Nanobody mutations against a PqqD family protein

The target is a PqqD family protein from a Rhodospirillaceae bacterium, possibly one domain of it: MQHGRLLRNFAQKNQRFIVSEKKTYSRNPAVTETDIDDELFLVEPESEEVFYMDTVSAGLWRLLEEPASFQDIISVYSAAFPDSDSKQIENDLRKALDDLLERGLALE

The starting nanobody, numbered sequentially along the chain: EVQLQASGGGLVQAGGSLRLSCAASRSISSIRLMGWYRQAPGKQRELVASISPRGRTLYPDSVKGRFAISRDNAENTVYLQMNSLKPEDTAVYYCNTQEGYLESFWGQGTQVTVSS

The predicted pose of the binder on its target:
């Protein structure tokens, strides 16, 4: 059960996902997307599981239309939300990107 | 940890209807995506229906127009209304949720068998 909830944020989760400042990340091209009235759904083709993208994750997904580094992503979000806590932005983005990578929705 | 209990399956004649229920162990108003999937013997699990927090629904063509997903936040329950059932709808039906950033939880399945 070490992997129960497999994707949960217990102490060992962060060690399985390596977001590097120098790496670029991109969309998995096999993933299909459906945008219904500003709500974004992604379908992972191997499992056929559907993922709903909240505002942060949807923005991240859109940024990954072209390969981007984590620093590039932080810079775009910080510029878009200048009144928000920059540390909170970085934490939210790191979690969102790690989840995309774990689910195979994004690639490094 | 969210626990999900699916129920309402059973044996029904082709053309009939069933309503599945998926009760959550905590408030579903904080859960982002709710969905139903099914798996027939020897086949991969496939999407049947999903519903977003704002009530937007997604269906594959195979069930569109026959199945309807809905949620009742007061009862912490998601429903799947299945009409005009066909033998091809025979499968174990599972509900699932998405919580946090893409974390998925799955309930135990409920068997639906449609006889010709």
């Amino acid at each position: 059960m070490q992997h129960g909830r497999l994707l949960r944020n217990f102490a060992q989760k962060n060690q399985r996902f390596i977001v590097s400042e120098k790496k670029t990340y991109s969309r998995n091209p096999a993933v299909t997307e459906t945008d219904i009235d500003d709500e974004l759904f992604l379908v992972e083709p191997e499992s056929e599981e559907v993922f709903y993208m909240d505002t942060v994750s949807a923005g991240l997904w859109r940024l990954l239309e072209e390969p981007a580094s984590f620093q590039d992503i932080i810079s775009v979000y910080s510029a878009a939300f200048p009144d928000s806590d920059s540390k909170q932005i970085e934490n939210d983005l790191r979690k969102a990107l790690d989840d995309l990578l774990e689910r195979g929705l994004a690639l490094e | 940890e969210v626990q999900l209990q699916a129920s309402g399956g059973g044996l029904v004649q082709a053309g009939g209807s069933l309503r599945l229920s998926c009760a959550a162990s905590r408030s579903i108003s904080s859960i982002r995506l709710m969905g139903w999937y099914r798996q027939a013997p020897g086949k991969q699990r496939e999407l049947v229906a999903s519903i977003s927090p704002r009530g937007r629904t997604l269906y594959p063509d195979s069930v569109k127009g026959r199945f309807a997903i809905s949620r009742d936040n007061a009862e912490n329950t998601v429903y799947l209304q299945m009409n005009s059932l066909k033998p091809e709808d025979t499968a174990v039906y599972y509900c699932n949720t998405q919580e946090g950033y893409l974390e998925s939880f799955w309930g135990q399945g409920t068997q639906v068998t449609v006889s010709s």

All structures here, and whether each mutation helps or hurts binding, are computed predictions that no measurement has confirmed.

Trial 1 is Q98→A in the binder's CDR3. The model cannot place the starting design on the target reliably, so Q98 has no known partners. The result is a predicted loss. Alanine removes an amide that can donate and accept hydrogen bonds, but this variant's placement is also uncertain, so no particular bond can be blamed.

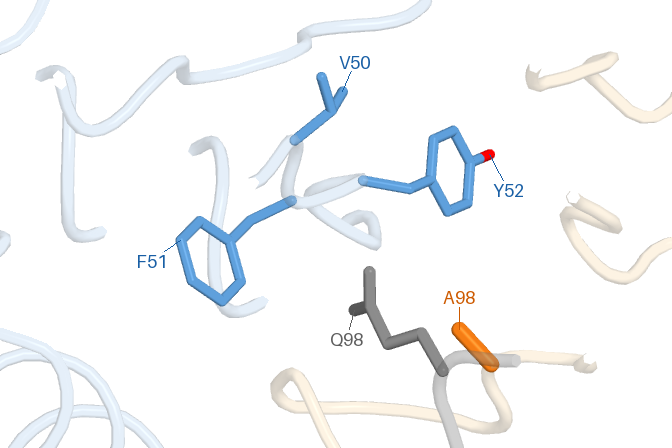
Q98→A near target V50, F51 and Y52, with the old side chain in gray, the new one in orange and target residues in blue. Only one of the repeated predictions is pictured each time, with dashes for its possible hydrogen bonds; a bond that most other predictions lack is treated as absent in the text.

Trial 2 combines L58→F in CDR2 with Y101→K and S104→T in CDR3, again at positions with no established contacts. The variant is a poorer predicted binder. It enlarges a hydrophobic residue, trades a ring for a positive charge and adds a methyl group, and these effects cannot be separated.

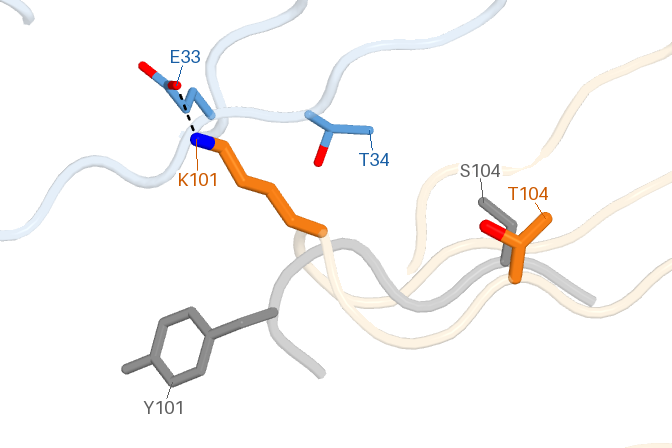
Y101→K and S104→T with target E33 and T34, the old binder laid onto the new pose.

Trial 3 tests S104→Y alone, putting a large aromatic in place of a small polar residue whose neighbors are unknown. This is predicted to diminish binding. The ring may be too bulky here, although there is no dependable structure to check that against.

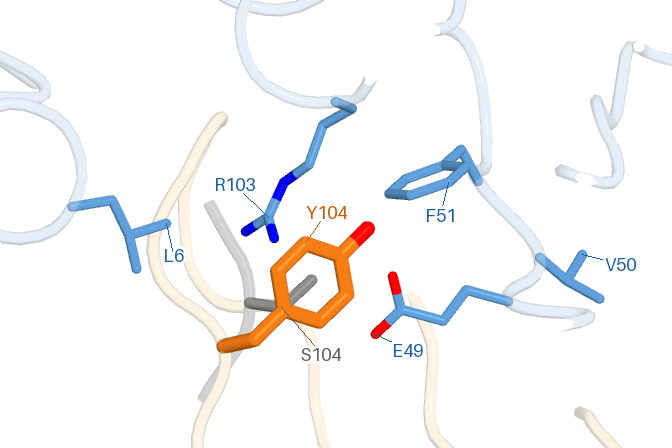
S104→Y with target L6, E49, V50, F51 and R103.

Trial 4 makes S52→G and R56→L in CDR2 and L102→R in CDR3, none of which has assignable contacts. By the model, this variant is less likely to bind. A hydroxyl disappears and a positive charge moves between loops, but the binding mode stays unresolved and so does the cause.

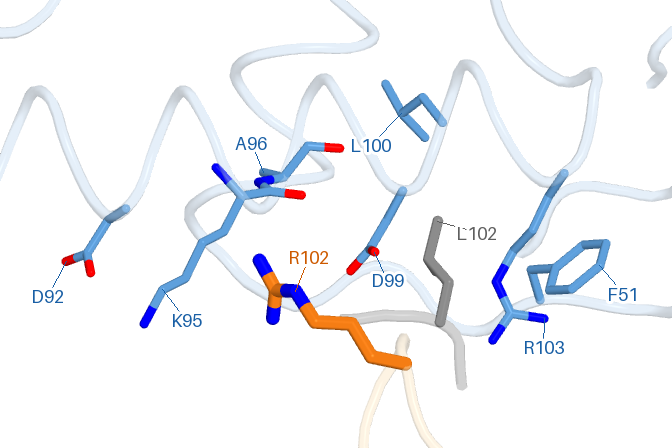
L102→R with target F51, D92, K95, A96, D99, L100 and R103.

Trial 5 introduces aromatics through L33→F in CDR1 and R54→Y and L58→F in CDR2, with the old side chains' partners still undetermined. Together they are predicted to destabilize the complex. Rings can bury a lot of surface when they have room, but no well-defined interface emerges here.

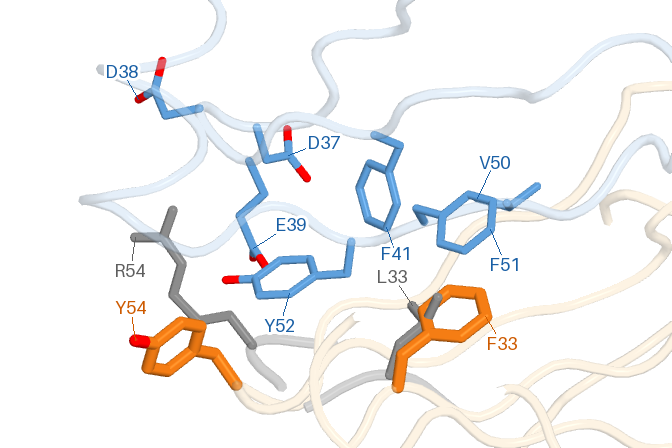
L33→F and R54→Y with target D37, D38, E39, F41, V50, F51 and Y52.

Trial 6 reverses a CDR3 charge with E103→R, where the glutamate has no known partner. Predicted binding is about unchanged, and the mutation is not kept. The target is acidic overall, but this added positive charge does not settle the binder onto it.

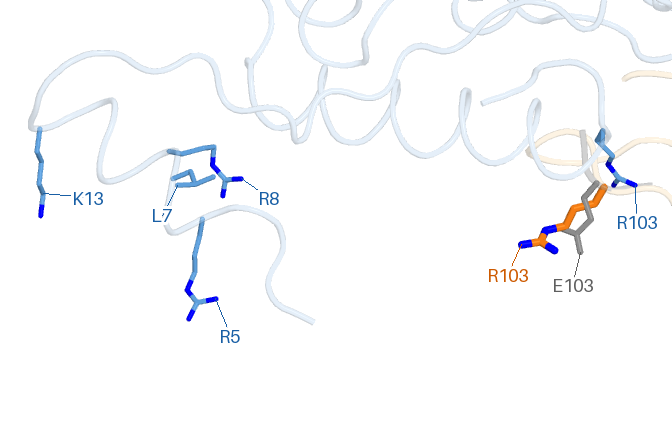
Binder E103→R with target R5, L7, R8, K13 and R103.

Trial 7 shrinks side chains of unknown role: P53→S and R54→S in CDR2 and Q98→G in CDR3. The outcome is a predicted loss, with the placement still doubtful. Removing proline and adding glycine could loosen both loops. As in trial 1, the binder's Q98 is gone, though here it is only one suspect.

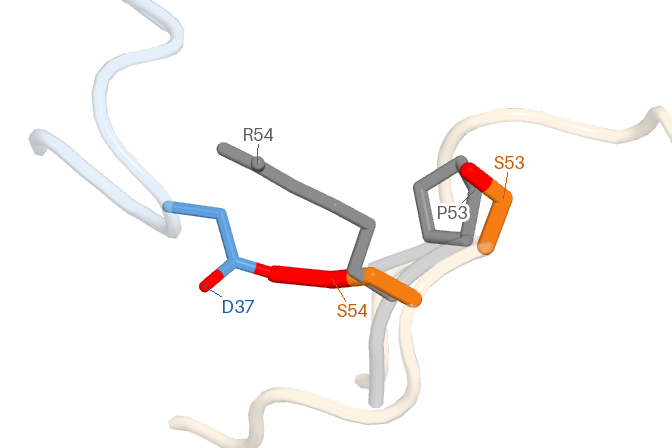
R54→S and P53→S with target D37, the old binder laid onto the new pose.

Trial 8 brings together R56→Q and L58→Y in CDR2 and S104→E in CDR3, still without a trustworthy view of what they replace at the interface. The set is predicted to diminish binding. A more negative binder might suit an acidic target poorly, but no contacts are available to support that.

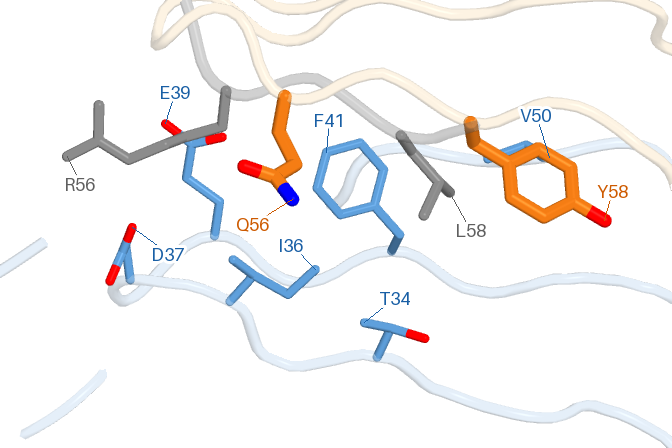
R56→Q and L58→Y with target T34, I36, D37, E39, F41 and V50.

Trial 9 is T57→Y in CDR2, where the threonine's surroundings are likewise uncertain. The prediction is essentially neutral, so the starting sequence remains the best design so far. The much larger side chain brings no clearer binding mode.

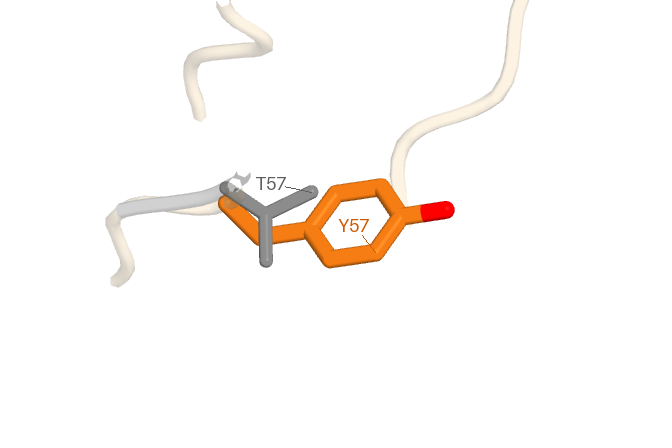
T57→Y, with no target residue close enough to be drawn.

Trial 10 is R56→S in CDR2, replacing a long, charged side chain of unknown contacts with a short polar one. It is predicted to boost binding and becomes the best design so far. The model now places the nanobody with confidence: S56 hydrogen-bonds to the target's E39 and rests against its F41, both strand residues. A small hydroxyl side chain probably lets CDR2 sit close to this surface while still satisfying the carboxylate.

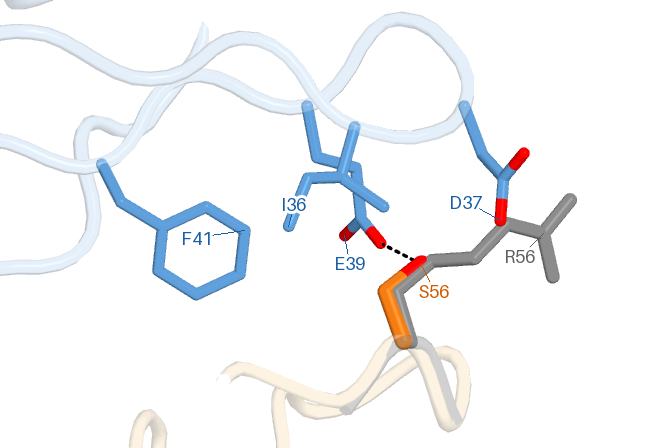
R56→S with target I36, D37, E39 and F41.

Trial 11 adds P53→I in CDR2 and E99→N and G100→S in CDR3. Binder P53 lies against target Y52, while E99 and G100 have no persistent contact. The predicted gain is large, and all three are carried forward with S56.

The new I53 only grazes target Y52, and the binder's R32 now leans on that ring. N99 still has no lasting partner, but the backbone of S100 hydrogen-bonds to K95 on a target helix. Serine may steady CDR3 better than glycine, and dropping a negative charge may help near an acidic surface. No mutation is tested alone, so the credit belongs to the set.

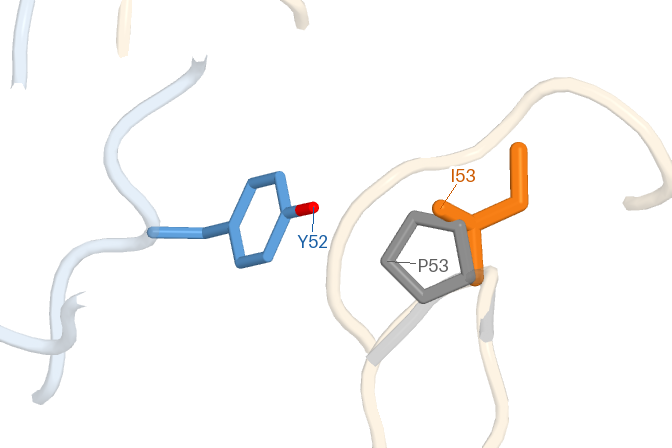
P53→I with target Y52.

Trial 12 makes I53→V and T57→N in CDR2 and S104→K in CDR3. Beforehand, I53 and T57 lightly brush target Y52 and I36 respectively, and S104 hydrogen-bonds to target E49. The variant is a poorer predicted binder.

V53 sits more fully against target Y52, and N57 still skims I36. K104 lies along target E49 and F51 and bonds to the V50 backbone. Binder Q98 and L102 pick up contact with target Y52 and L100, but Q98 loses its hydrogen bond to the V50 backbone and S100 loses its bond to K95. The lysine may displace CDR3, giving up well-placed hydrogen bonds for less useful contact.

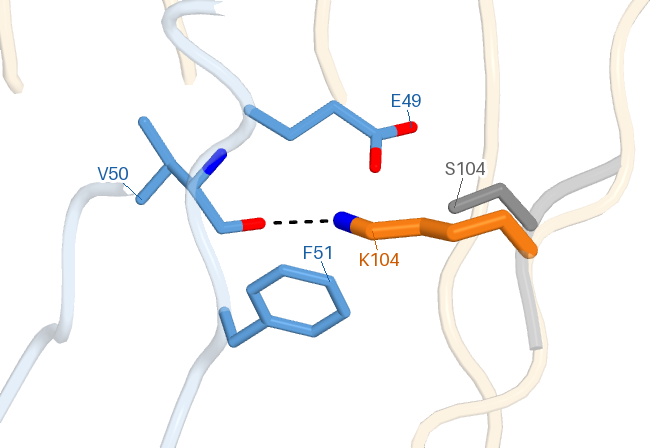
S104→K with target E49, V50 and F51.

Trial 13 is S56→F alone, at the serine that bonds to target E39 and touches F41. It is predicted to destabilize the complex severely. The phenylalanine lies against target D37 and E39, whose carboxylates it cannot offer a hydrogen bond. Binder S52 also loses its bond to E39, and L58 comes away from target I36. The ring seems to pry the neighboring CDR2 residues off the surface.

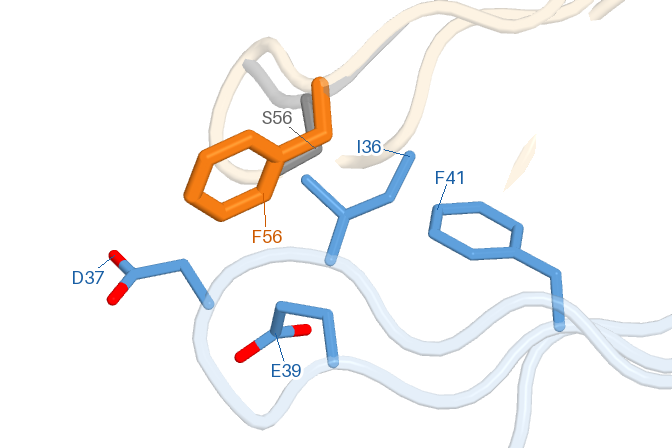
S56→F with target I36, D37, E39 and F41.

Trial 14 combines R32→K in CDR1 with the reversions S56→R and S100→G. Binder R32 lies against target Y52 and forms a salt bridge with D54, S56 engages target E39 and F41, and the S100 backbone bonds to K95. The model finds this variant far less likely to bind.

The nanobody shifts. K32 still meets target Y52 but pairs with E39, R56 only grazes target D35, I36 and D37, and G100 just reaches Y52. Binder S52 switches from E39 to D37, which R54 also engages, while binder L33 and L47 lose target Y52 and V50. The new polar contacts apparently cannot pay for the lost hydrophobic ones.

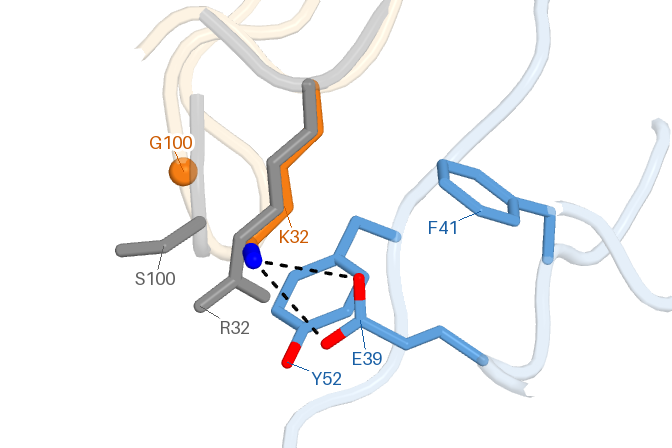
R32→K and S100→G with target E39, F41 and Y52, the old binder laid onto the new pose.

Trial 15 makes I53→T in CDR2 and N96→H and L102→F in CDR3. I53 and N96 have marginal contact with target Y52 and E49 respectively, while L102 nestles among target F51, M53, D99 and R103. A large predicted loss follows.

T53 has no stable contact, and H96 hydrogen-bonds to target E49. F102 keeps the leucine's partners, adds target L100 and bonds through its backbone to target R103. The S100 bond to K95 disappears, which may signal a displaced CDR3, but the contacts do not explain a loss this large.

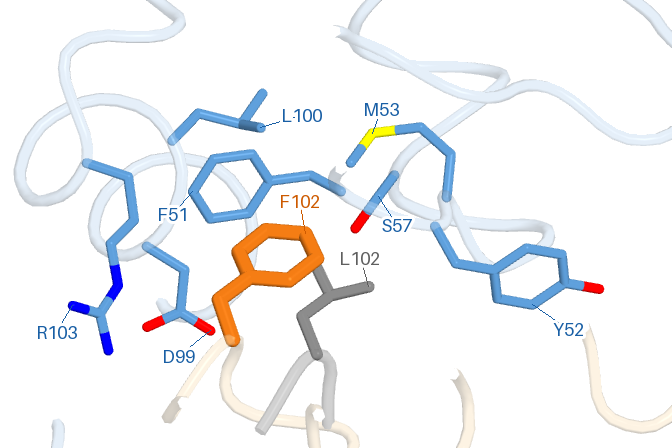
L102→F with target F51, Y52, M53, S57, D99, L100 and R103.

Trial 16 installs S52→Y and S56→W in CDR2 and N96→R in CDR3. Both serines bond to target E39 and touch F41, with S52 also against target Y52, while N96 only brushes E49. This is predicted to diminish binding sharply, and the model no longer settles on a placement. Crowding around E39 is a plausible cause, in line with trial 13.

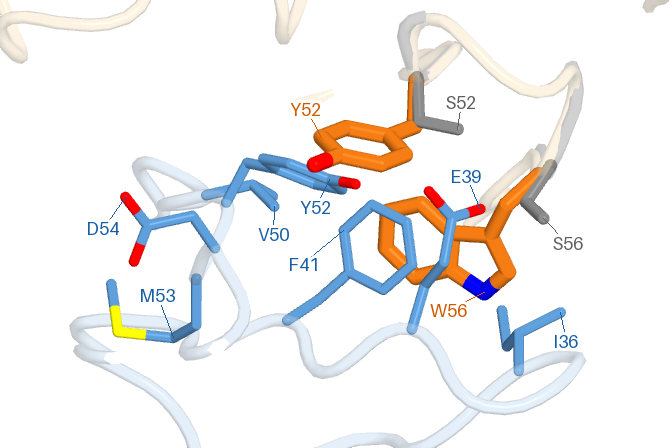
S52→Y and S56→W with target I36, E39, F41, V50, Y52, M53 and D54, the variant laid onto the earlier design's pose.

Trial 17 is L33→D in CDR1 with S100→D and S104→L in CDR3. L33 sits on the target's F41, V50, F51 and Y52, the S100 backbone bonds to K95, and S104 bonds to E49. The variant is a much poorer predicted binder, with no reliable binding mode. Burying aspartate on a hydrophobic patch is probably costly, and leucine cannot replace the serine's hydrogen bond, though neither effect is isolated.

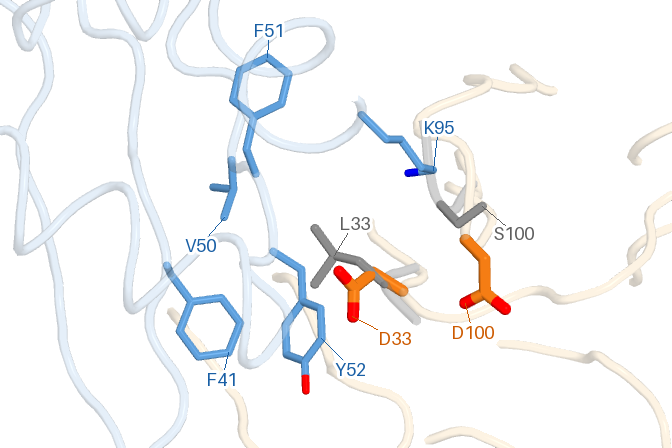
L33→D and S100→D with target F41, V50, F51, Y52 and K95, the variant laid onto the earlier design's pose.

Trial 18 makes L33→Y in CDR1, L58→W in CDR2 and S100→Y in CDR3. L33 covers that same hydrophobic patch, L58 lies on target I36 and V50, and S100 provides the backbone bond to K95. Again the predicted loss is large and the placement becomes uncertain. The leucines may already fill the available space, which would also fit the predicted losses with aromatics at these positions in trials 2, 5 and 8.

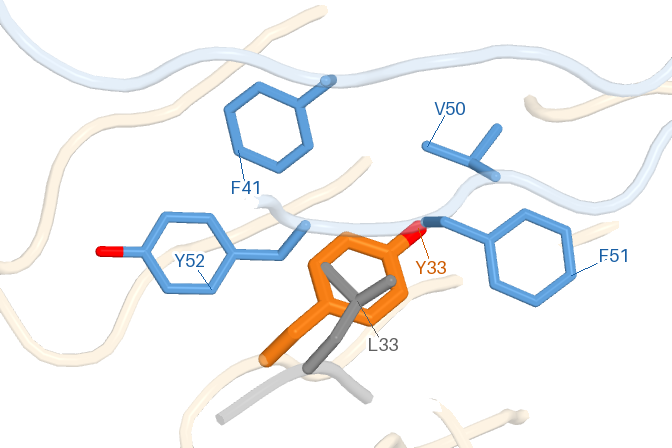
L33→Y with target F41, V50, F51 and Y52.

Trial 19 is S56→R by itself, removing the serine that meets target E39 and F41. It is predicted to destabilize the complex. The arginine stretches across target I36, D37, E39 and F41 and forms salt bridges with D37 and E39, so a contact list alone would suggest the opposite. Exposed salt bridges may not repay the cost of desolvating and ordering a long side chain. The result agrees with trial 10, and no design with a larger residue here matches those with serine throughout CDR2's original serine positions.

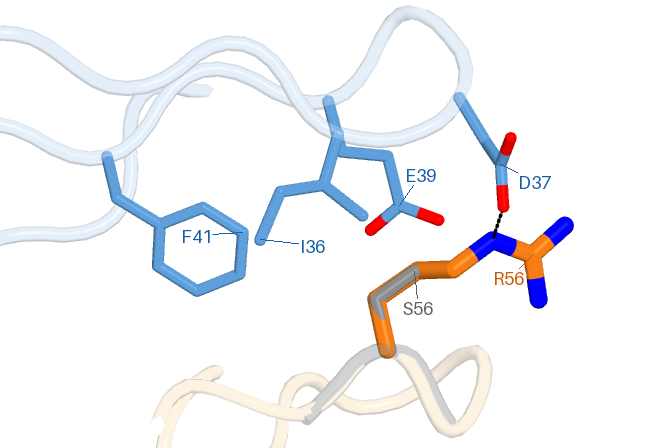
S56→R with target I36, D37, E39 and F41, the old binder laid onto the new pose.

The overall best is the trial 11 design, carrying P53→I, R56→S, E99→N and G100→S. It is a far better predicted binder than the start, with a confidently modelled interface: EVQLQASGGGLVQAGGSLRLSCAASRSISSIRLMGWYRQAPGKQRELVASISIRGSTLYPDSVKGRFAISRDNAENTVYLQMNSLKPEDTAVYYCNTQNSYLESFWGQGTQVTVSS

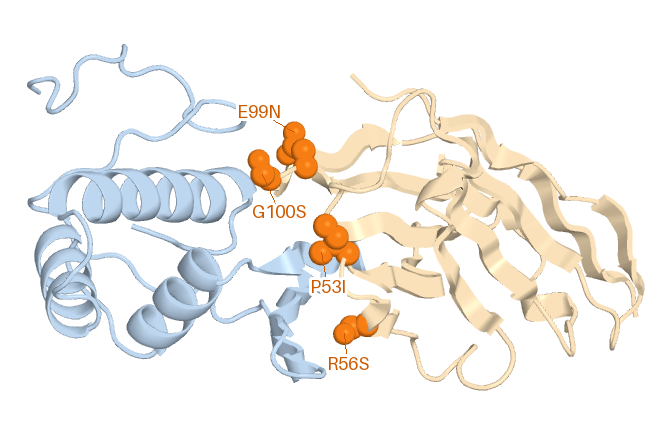
The whole final complex, with the target in pale blue, the binder in pale orange and the side chains that differ from the start as orange spheres.

For this target, the predictions favor medium-sized aliphatic side chains on the exposed hydrophobic strand residues. Binder L33 covers target F41, V50, F51 and Y52, L58 and framework L47 meet V50, and L102 fits between target F51, M53 and the helix residues D99 and R103. Binder Y101 rests on the same helix at K95 and D99.

Around that core, they favor compact hydrogen-bonding groups. Binder S52 and S56 share target E39, S104 meets E49, and the S100 backbone reaches K95. Binder Q98 and framework Y37 bond to the target's strand backbone at V50, with Q98 also bonding at Y52. Arginines have a place at binder positions 32 and 54, where they pair with target D54 and E39.

The predictions argue most clearly against bulk at binder position 56, even when it brings salt bridges. They also disfavor shortening Q98 or enlarging S104 and, on evidence from combined mutations only, putting aromatics or charges in place of the interface leucines. New contacts are a poor guide when they come at the expense of the existing close fit.